The binder covers a largely helical patch on phosphoglycerate kinase from Phyllobacteriaceae, where alanines and larger nonpolar side chains lie among charged residues and neighbouring loops. It is an 80-residue minibinder that meets this surface mainly with its third and fourth helices.

Target sequence: MNVSGTLDGKTVIVRADLVGGLTPEFGRYLAGLATSGARVAVLAGYGSPQGDFNAALSLRRFVKPLKEASGVPVRFVAECVGGGAEAGLADTPFGTIALLENVRFHPDERRLSRAFAIRLSALGDYFSAPGELPEPAAAWIGELAAMLPAPETNLTEPA

Starting binder: MRELAERIEREIRRRGRSPEERLRYFDEIALELVDNPELYILLGILVGAYRRYMKENGRRREFERFIERLDRALRRARAR

Predicted structure:
Amino acid sequence: MNVSGTLDGKTVIVRADLVGGLTPEFGRYLAGLATSGARVAVLAGYGSPQGDFNAALSLRRFVKPLKEASGVPVRFVAECVGGGAEAGLADTPFGTIALLENVRFHPDERRLSRAFAIRLSALGDYFSAPGELPEPAAAWIGELAAMLPAPETNLTEPA
Amino acid sequence: MRELAERIEREIRRRGRSPEERLRYFDEIALELVDNPELYILLGILVGAYRRYMKENGRRREFERFIERLDRALRRARAR
């Protein structure tokens, strides 16, 4: 079956709040991107792992809630930057969602946010950070938004 | 910054007739930008454009290798 839309063959990176922001509205937004032909790469921070891997803070636990909210297949990718993340995204079909591992496992997420944002920018064509950002927001979010265009779509972003 | 990124992209296309040549020129520019953190937004924009070029030309593996090299260069620059 052909998936057709304004985002055919594009990877859209979406920042999510997986704790408080998995609303039906957010799920419909992700589904809309996928239906428009995109591969959706979801990025999130969770907890305070202080730049190290912590299995209790892995985002793998959010695969099921994200699938339930969006109604779209979700694949977990165990890295969020670098060759492993790129390979995991390449294995993720267009029209589906990849949930990438917790960005806070990387110390550069906070300490060298601009360099970290460059590495994230290599993963996709568009970036969206819908909804209200936490205060303070991680700097990489604004920096990535400066590096990648917003997705070209008529979808209503969640508030 | 986007205007500058577009100028650099055009220069890479002008100087490189093959994907290998364009990769070499892009690597040279990227390495210069790695040492200038104030220009990292520009570098991010250029990496995105290069990603699209390599994807369109069926060279995803070569782009992955470029990203590995860029990541090492960024780590070295941050260590200083």
């Amino acid at each position: 079956m052909n998936v057709s839309g304004t985002l055919d063959g594009k990877t859209v990176i979406v920042r999510a709040d997986l704790v408080g922001g998995l609303t039906p509205e957010f799920g419909r937004y992700l589904a809309g991107l996928a239906t428009s032909g995109a591969r959706v790469a979801v990025l999130a921070g969770y907890g305070s792992p202080q730049g190290d891997f912590n299995a209790a803070l892995s985002l793998r636990r959010f695969v099921k809630p994200l699938k339930e909210a969006s109604g779209v297949p979700v694949r977990f990718v165990a890295e969020c930057v670098g060759g492993g993340a790129e390979a995991g995204l390449a294995d993720t079909p267009f029209g589906t969602i990849a949930l990438l591992e917790n960005v806070r496992f990387h110390p550069d997420e906070r300490r060298l946010s601009r360099a970290f944002a460059i590495r994230l920018s290599a993963l996709g064509d568009y970036f969206s950070a819908p909804g209200e950002l936490p205060e303070p927001a991680a700097a990489w979010i604004g920096e990535l938004a400066a590096m990648l265009p917003a997705p070209e779509t008529n979808l209503t972003e969640p508030a | 910054m986007r205007e500058l990124a577009e100028r650099i992209e055009r220069e890479i296309r002008r100087r490189g007739r093959s994907p290998e040549e364009r990769l070499r020129y892009f690597d040279e520019i990227a390495l210069e930008l790695v040492d200038n953190p104030e220009l990292y937004i520009l570098l991010g924009i250029l990496v995105g454009a290069y990603r699209r070029y390599m994807k369109e030309n069926g060279r995803r593996r070569e782009f992955e290798r470029f990203i590995e090299r860029l990541d090492r260069a960024l780590r070295r620059a941050r260590a200083r």

Nothing here is measured: the structures are computed, and each binding change reflects how a prediction model rates that variant's interface.

## Design 1: K55F, R60S, L70F

With K55F, R60S and L70F, the binder is predicted to bind worse than the start. In the start, binder K55 forms a salt bridge with target D125 and a hydrogen bond to the target's G9 backbone, neither of which a phenylalanine side chain can make. Binder R60 rests against target A90, while L70 only grazes target I118. Losing the lysine is a plausible cause, but the variant has no reliable placement and the swaps cannot be separated.

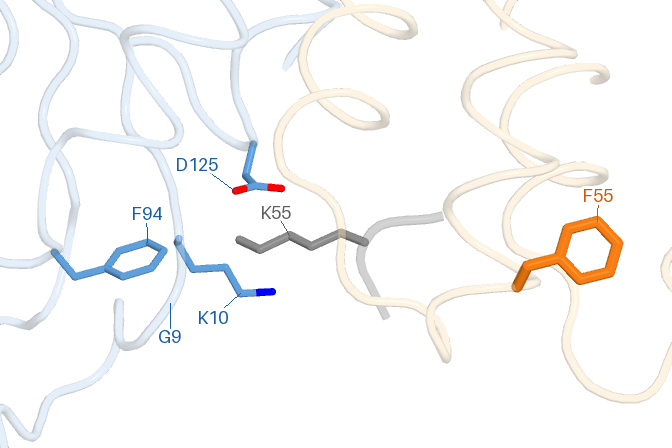
K55F overlaid on the earlier pose near target G9 and D125, with the old side chain gray, the new one orange and target residues blue. Each close-up shows one of several predicted models, with close polar atoms joined by dashes; the discussion ignores those that don't recur across predictions.

## Design 2: R51S, R60H

Pairing R51S with R60H is expected to give a weaker binder. On binder helix 3, R51 lies along target A122, L123 and G124, hydrogen bonds to the backbone there and pairs with target D125. Serine is probably too short to do this work. The model cannot place the variant with certainty, and R60H may contribute too.

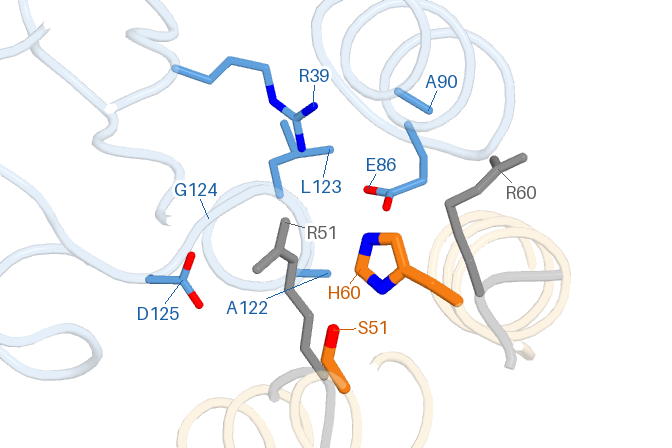
R51S and R60H overlaid on the earlier pose, with target A90, A122 and D125.

## Design 3: F63R

F63R alone is predicted to bind worse. The phenylalanine on binder helix 4 sits against target A122, whose methyl group suits a nonpolar partner. Arginine may bring a charge that this spot cannot satisfy, though there is no dependable pose to check.

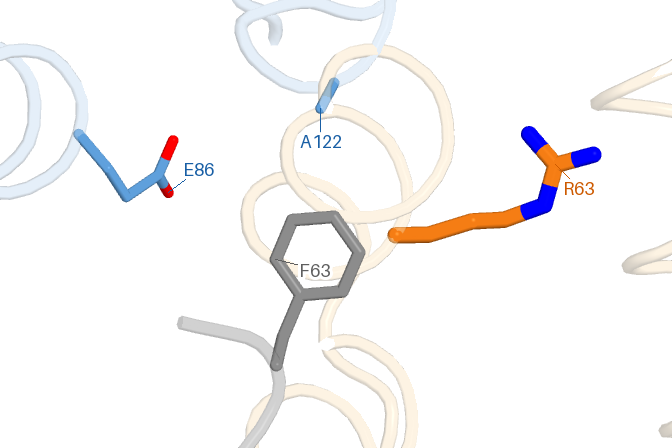
F63R overlaid on the earlier pose beside target E86 and A122.

## Design 4: I67R

The single swap I67R is expected to make a weaker binder, so the start remains the running best. Binder I67, a helical turn from F63, also touches target A122. Arginine replaces that compact nonpolar side chain and adds positive charge to a helix already carrying R60, R75 and R78. That may be unfavorable in this background, but the variant's position is too uncertain to tell.

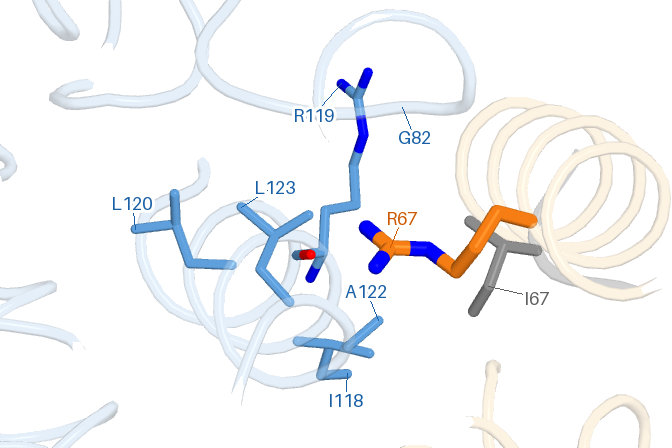
I67R overlaid on the earlier pose, with target G82, R119 and A122.

## Design 5: R75D

R75D is predicted to bind better and becomes the running best. The old arginine on binder helix 4 sits close to target R119, positive against positive. Aspartate turns that likely repulsion into a salt bridge, which seems to outweigh its own proximity to the negative target D108.

Elsewhere, binder G44 and D71 gain backbone hydrogen bonds with target S121 and R119 respectively, and binder L74 settles against that same arginine. Binder I41 loses touch with target M147, as does binder R60 with target A90.

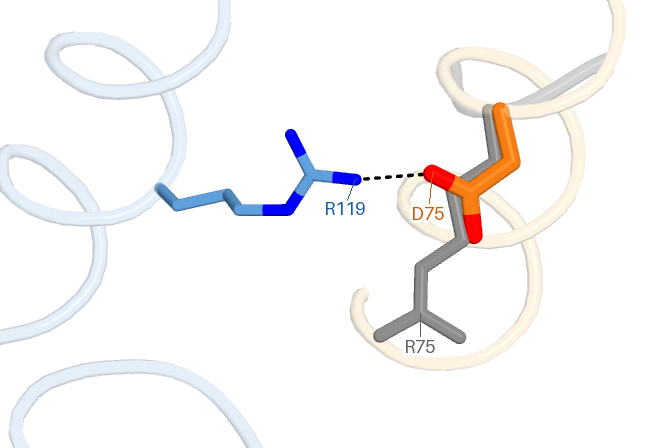
R75D beside target R119.

## Design 6: R51F

Making R51F on the running best gives a design predicted to bind far worse, with no convincing placement. This swap isolates binder position 51. Phenylalanine offers plenty of surface but cannot donate side-chain hydrogen bonds or pair with target D125, which suggests that bulk alone is not enough here.

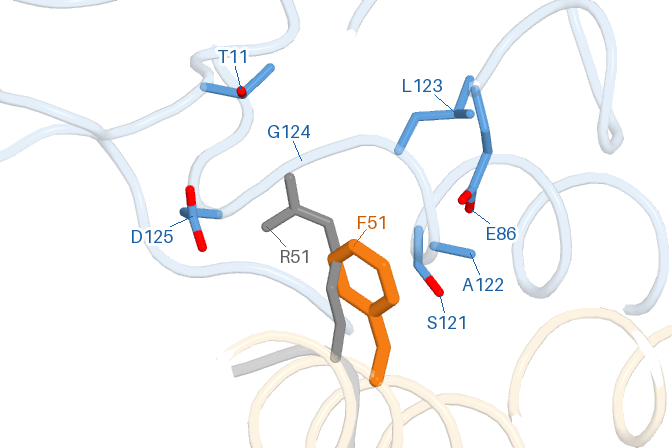
R51F with target A122, L123, G124 and D125.

## Design 7: R60M, I67R

Together, R60M and I67R are expected to make a much stronger binder, and both are carried forward. Binder R67 keeps the contact with target A122 and also reaches target G82. Binder R60 had only brushed target E86, and M60 has no consistent partner. Binder R51 gains a hydrogen bond to the target's G124 backbone, while the backbone bonds gained in design 5 drop out.

The same I67R swap is unfavorable in design 4, so context matters. With binder R60 and R75 both gone, helix 4 may accept a new positive charge more readily. The contacts do not fully explain the size of the gain.

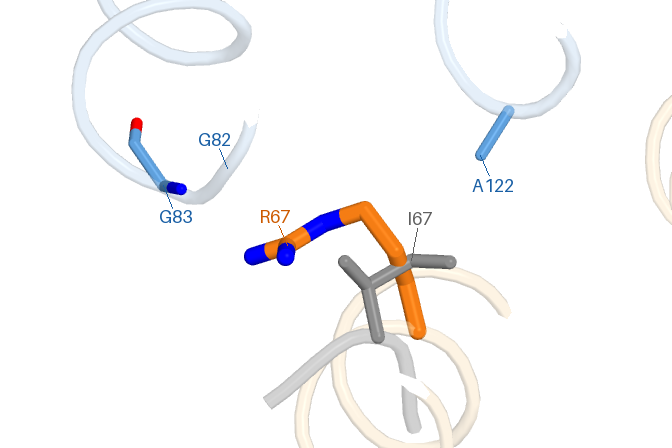
I67R with target G82, G83 and A122.

## Design 8: L23G, E64R, R78A

The combination of L23G, E64R and R78A is predicted to bind better and takes over as the running best. Binder E64 had placed a negative charge beside target E86. R64 keeps the contact without that mismatch, and neighbouring binder R67 now forms a salt bridge with the same glutamate.

R78A gives up a salt bridge with target D108 and most of the contact with target L112, but removes a positive charge near target R119. Binder position 23, on helix 2, has no lasting target contact before or after. Better charge matching is a reasonable explanation, although no single swap can take the credit.

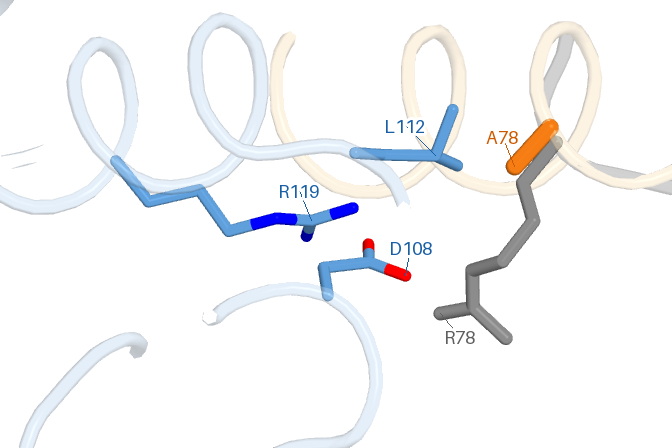
R78A with target D108, L112 and R119.

## Design 9: A78M

With A78M, predicted binding is about the same, and the running best keeps its alanine. Methionine reaches target L112 and A115, whereas alanine only skims the leucine. Extra nonpolar contact at this end of binder helix 4 apparently adds little.

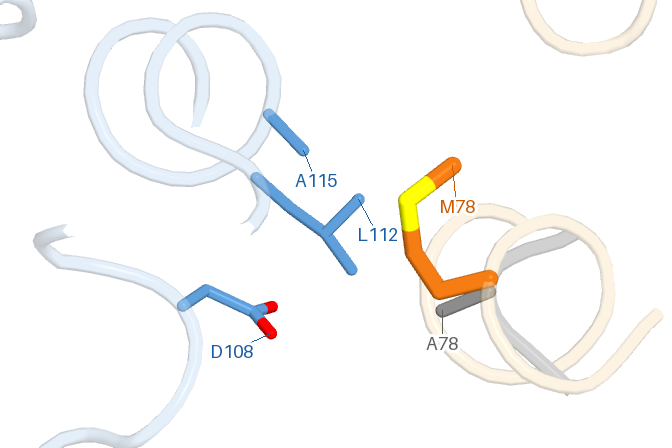
A78M with target D108, L112 and A115.

## Design 10: I45V, R64I, L74E

A design carrying I45V, R64I and L74E is expected to be a much weaker binder. Valine shortens the side chain touching target M147, and isoleucine removes the positive charge beside target E86. Glutamate puts a charge where binder L74 lies against target I118 and R119. It could in principle pair with that arginine, but would be a poor cover for the isoleucine. No trustworthy pose emerges, and any of the swaps could contribute.

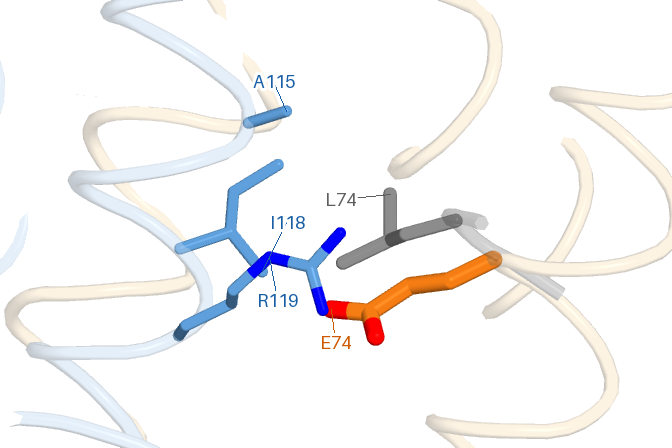
L74E overlaid on the earlier pose, with target A115, I118 and R119.

## Design 11: K55R, R67M

K55R plus R67M is predicted to bind worse. Binder R55 preserves the salt bridge with target D125, but loses the hydrogen bond to target G9 and approaches the positive target K10. Binder M67 still touches target A122 but gives up target G82 and E86, including the salt bridge. Binder R51 also loses its bond to the target's G124 backbone. Both replacements are roughly the size of the originals, so the lost polar contacts are the likelier cause.

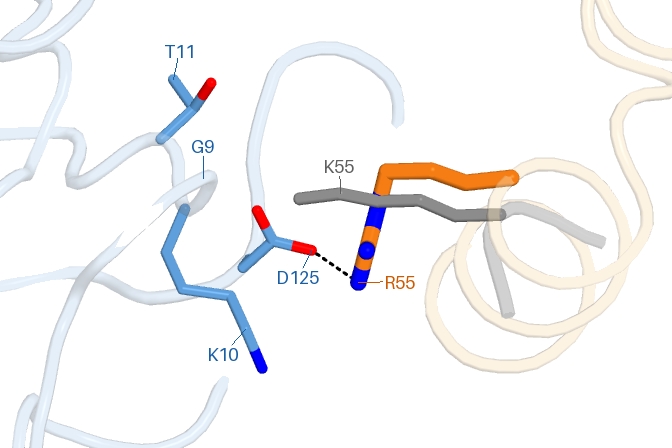
K55R with target G9, K10, T11 and D125.

## Design 12: R51D, R67M

Combining R51D with R67M is expected to give a far weaker binder. The pose changes, with binder D51 pairing with target R119 and binder M67 moving to target A115. In the old arrangement, aspartate would face the negative target D125, so the charge reversal plausibly drives the move. A new salt bridge means little if the surrounding interface is displaced.

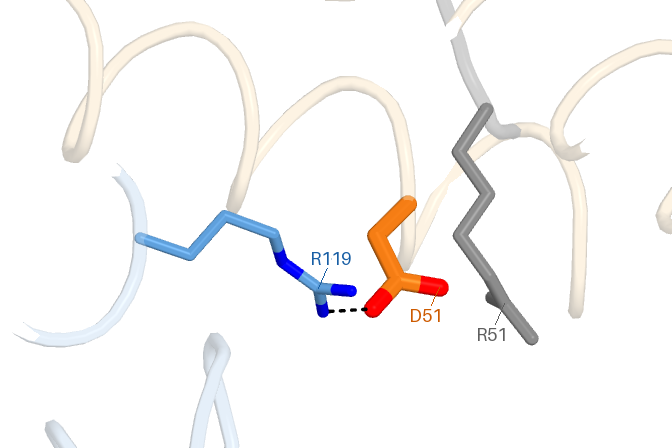
R51D near target R119, with the old binder overlaid on the new pose.

## Design 13: Y40H, G44F

With Y40H and G44F, the design is predicted to bind much worse. In the running best, binder Y40 covers target R114, A115 and I118, and binder G44 again makes its backbone hydrogen bond with target S121. Glycine allows a close approach that phenylalanine would probably block, while histidine offers less nonpolar surface than tyrosine. The binder moves to another patch, where its H40 hydrogen bonds to target R61 and its F44 meets target V19, Y46 and F62.

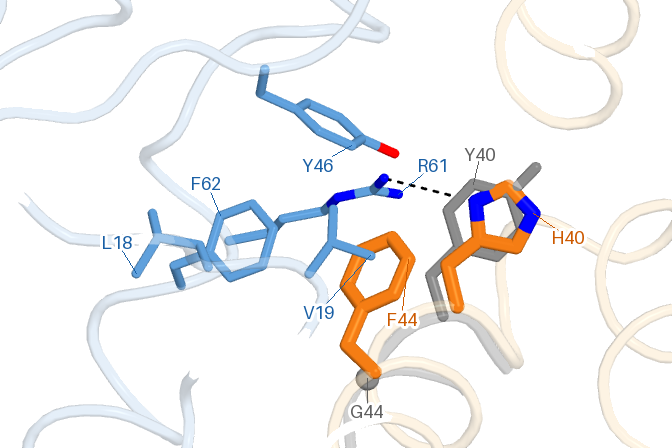
G44F and Y40H near target V19, Y46, R61 and F62, with the old binder overlaid on the new pose.

## Design 14: V47L, R51K

V47L and R51K together are expected to make a much weaker binder. Binder V47 fits against target A122, whereas L47 just brushes target I118. Binder K51 stays positive but makes only glancing contact with target A122, G124 and D125. Binder F63 and L74 also lose their respective contacts with target A122 and R119.

Both swaps look conservative, but leucine changes the shape, and lysine lacks arginine's flat, multiply donating head group. Either could disturb a close fit.

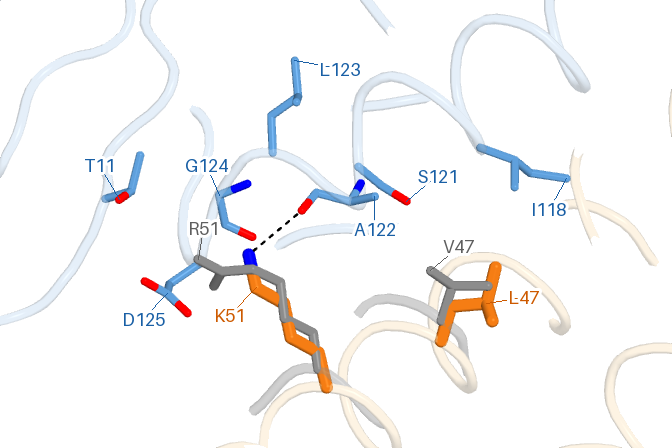
R51K and V47L with target I118, A122, G124 and D125.

## Design 15: E38Y, R51A, R52M

The set E38Y, R51A and R52M is predicted to bind far worse and has no well-defined pose. Binder E38, in a loop, only grazes target R114, and binder R52 lightly touches target D125, L148 and P149. R51A is the likeliest cause, since alanine removes a much more involved side chain, although the other swaps are not tested alone.

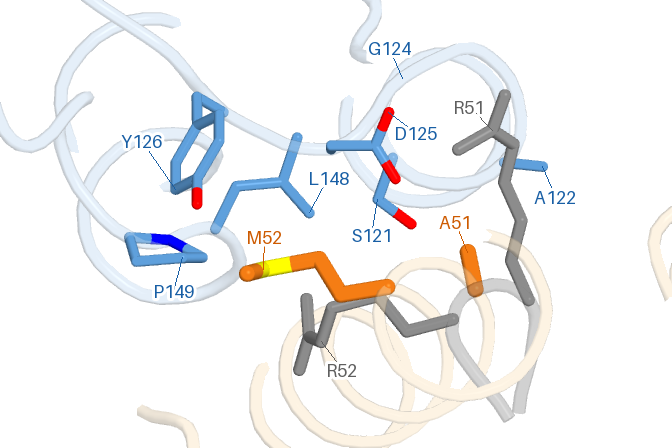
R51A and R52M overlaid on the earlier pose, with target A122, D125, L148 and P149.

## Design 16: K55M, L74R

Swapping in K55M and L74R yields what is expected to be a far weaker binder. Binder M55 loses the lysine's links to target G9 and D125 and finds no stable replacement. The pose shifts, taking binder R74 to target V19, Y46 and G47, near the positive target R104. At the original site, it would face target I118 and R119, probably a poor match in both polarity and charge.

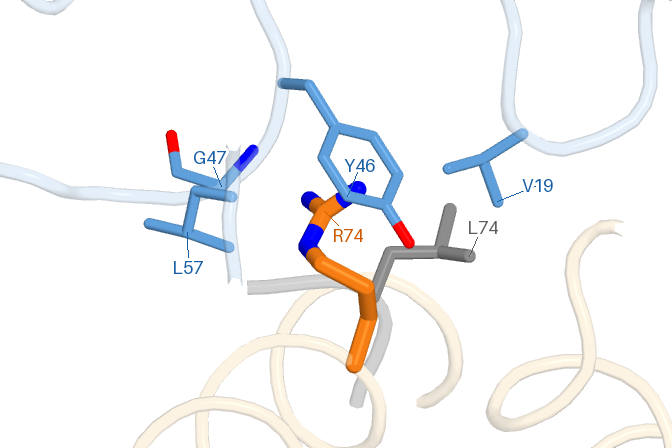
L74R near target V19, Y46 and G47, with the old binder overlaid on the new pose.

## Design 17: R51E, R64E

R51E with R64E is predicted to bind much worse. Each swap puts a negative side chain where the binder faces an acidic residue, target D125 for position 51 and target E86 for position 64. Repulsion and the loss of binder R51's bonds are plausible reasons, though the model finds no clear arrangement.

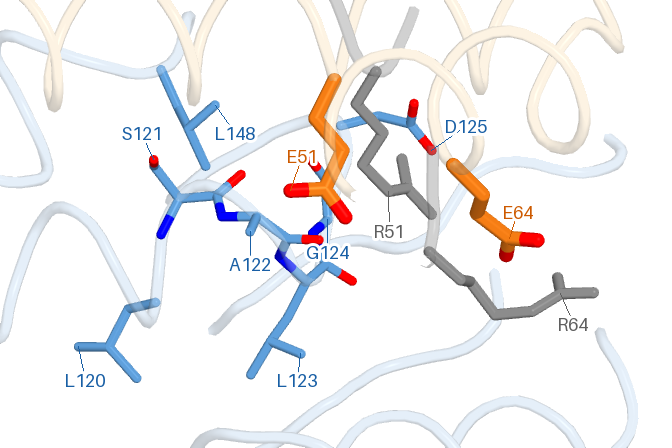
R51E and R64E overlaid on the earlier pose, with target A122, G124 and D125.

## Design 18: L43W

On its own, L43W is expected to produce a much weaker binder. L43 on binder helix 3 nestles against target I118, which binder Y40 and L74 also contact. Tryptophan is likewise hydrophobic but may be too large for that shared space. Without a reliable pose, crowding remains an inference.

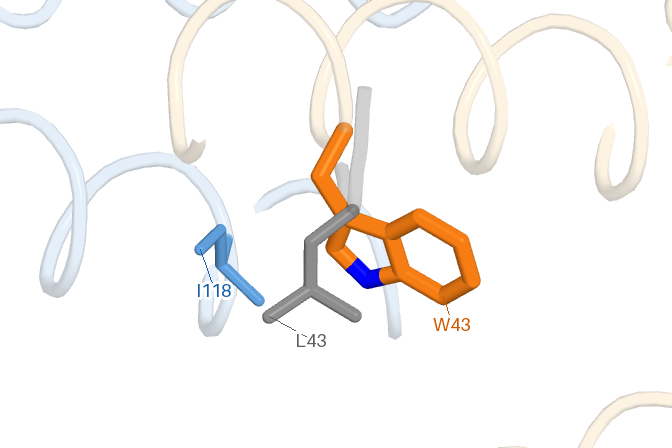
L43W overlaid on the earlier pose beside target I118.

## The overall best and what the predictions favor

Design 8 is the overall best and is predicted to bind far better than the start, with an interface modelled at high confidence. It carries L23G, R60M, E64R, I67R, R75D and R78A.

Final binder: MRELAERIEREIRRRGRSPEERGRYFDEIALELVDNPELYILLGILVGAYRRYMKENGRMREFRRFRERLDRALDRAAAR

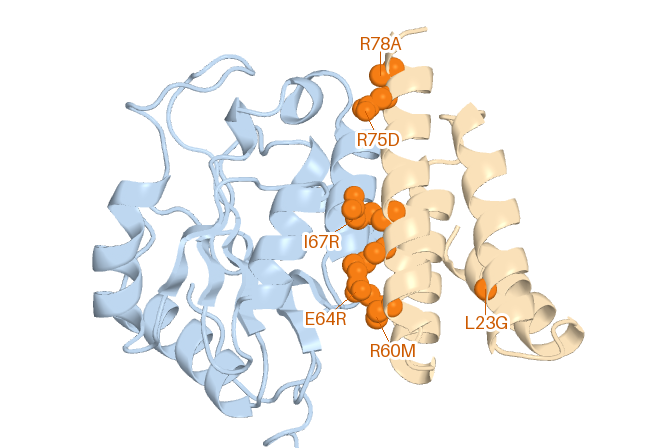
The whole final complex, with the target pale blue, the binder pale orange and side chains that differ from the start as orange spheres.

The predictions favor a closely fitted, largely nonpolar centre, with binder Y40, L43 and L74 around target I118, binder V47 and F63 against target A122, and a small G44 in the binder beside target S121. Further along helix 3, they favor arginine at binder position 51 and lysine at 55, each combining a salt bridge to target D125 with a hydrogen bond to the target backbone. Every design that replaces binder R51 is predicted to bind worse, though only phenylalanine is tested alone.

On helix 4, they favor complementary charges: binder R64 and R67 near target E86, and binder D71 and D75 facing target R119. Binder R67 appears in improved designs only alongside M60 and D75, while position 78 accepts alanine or methionine about equally. The predictions argue against a charge at binder position 63 or much more bulk at 43 and, less directly because the swaps come in groups, against a charge at 74 or a large side chain at 44.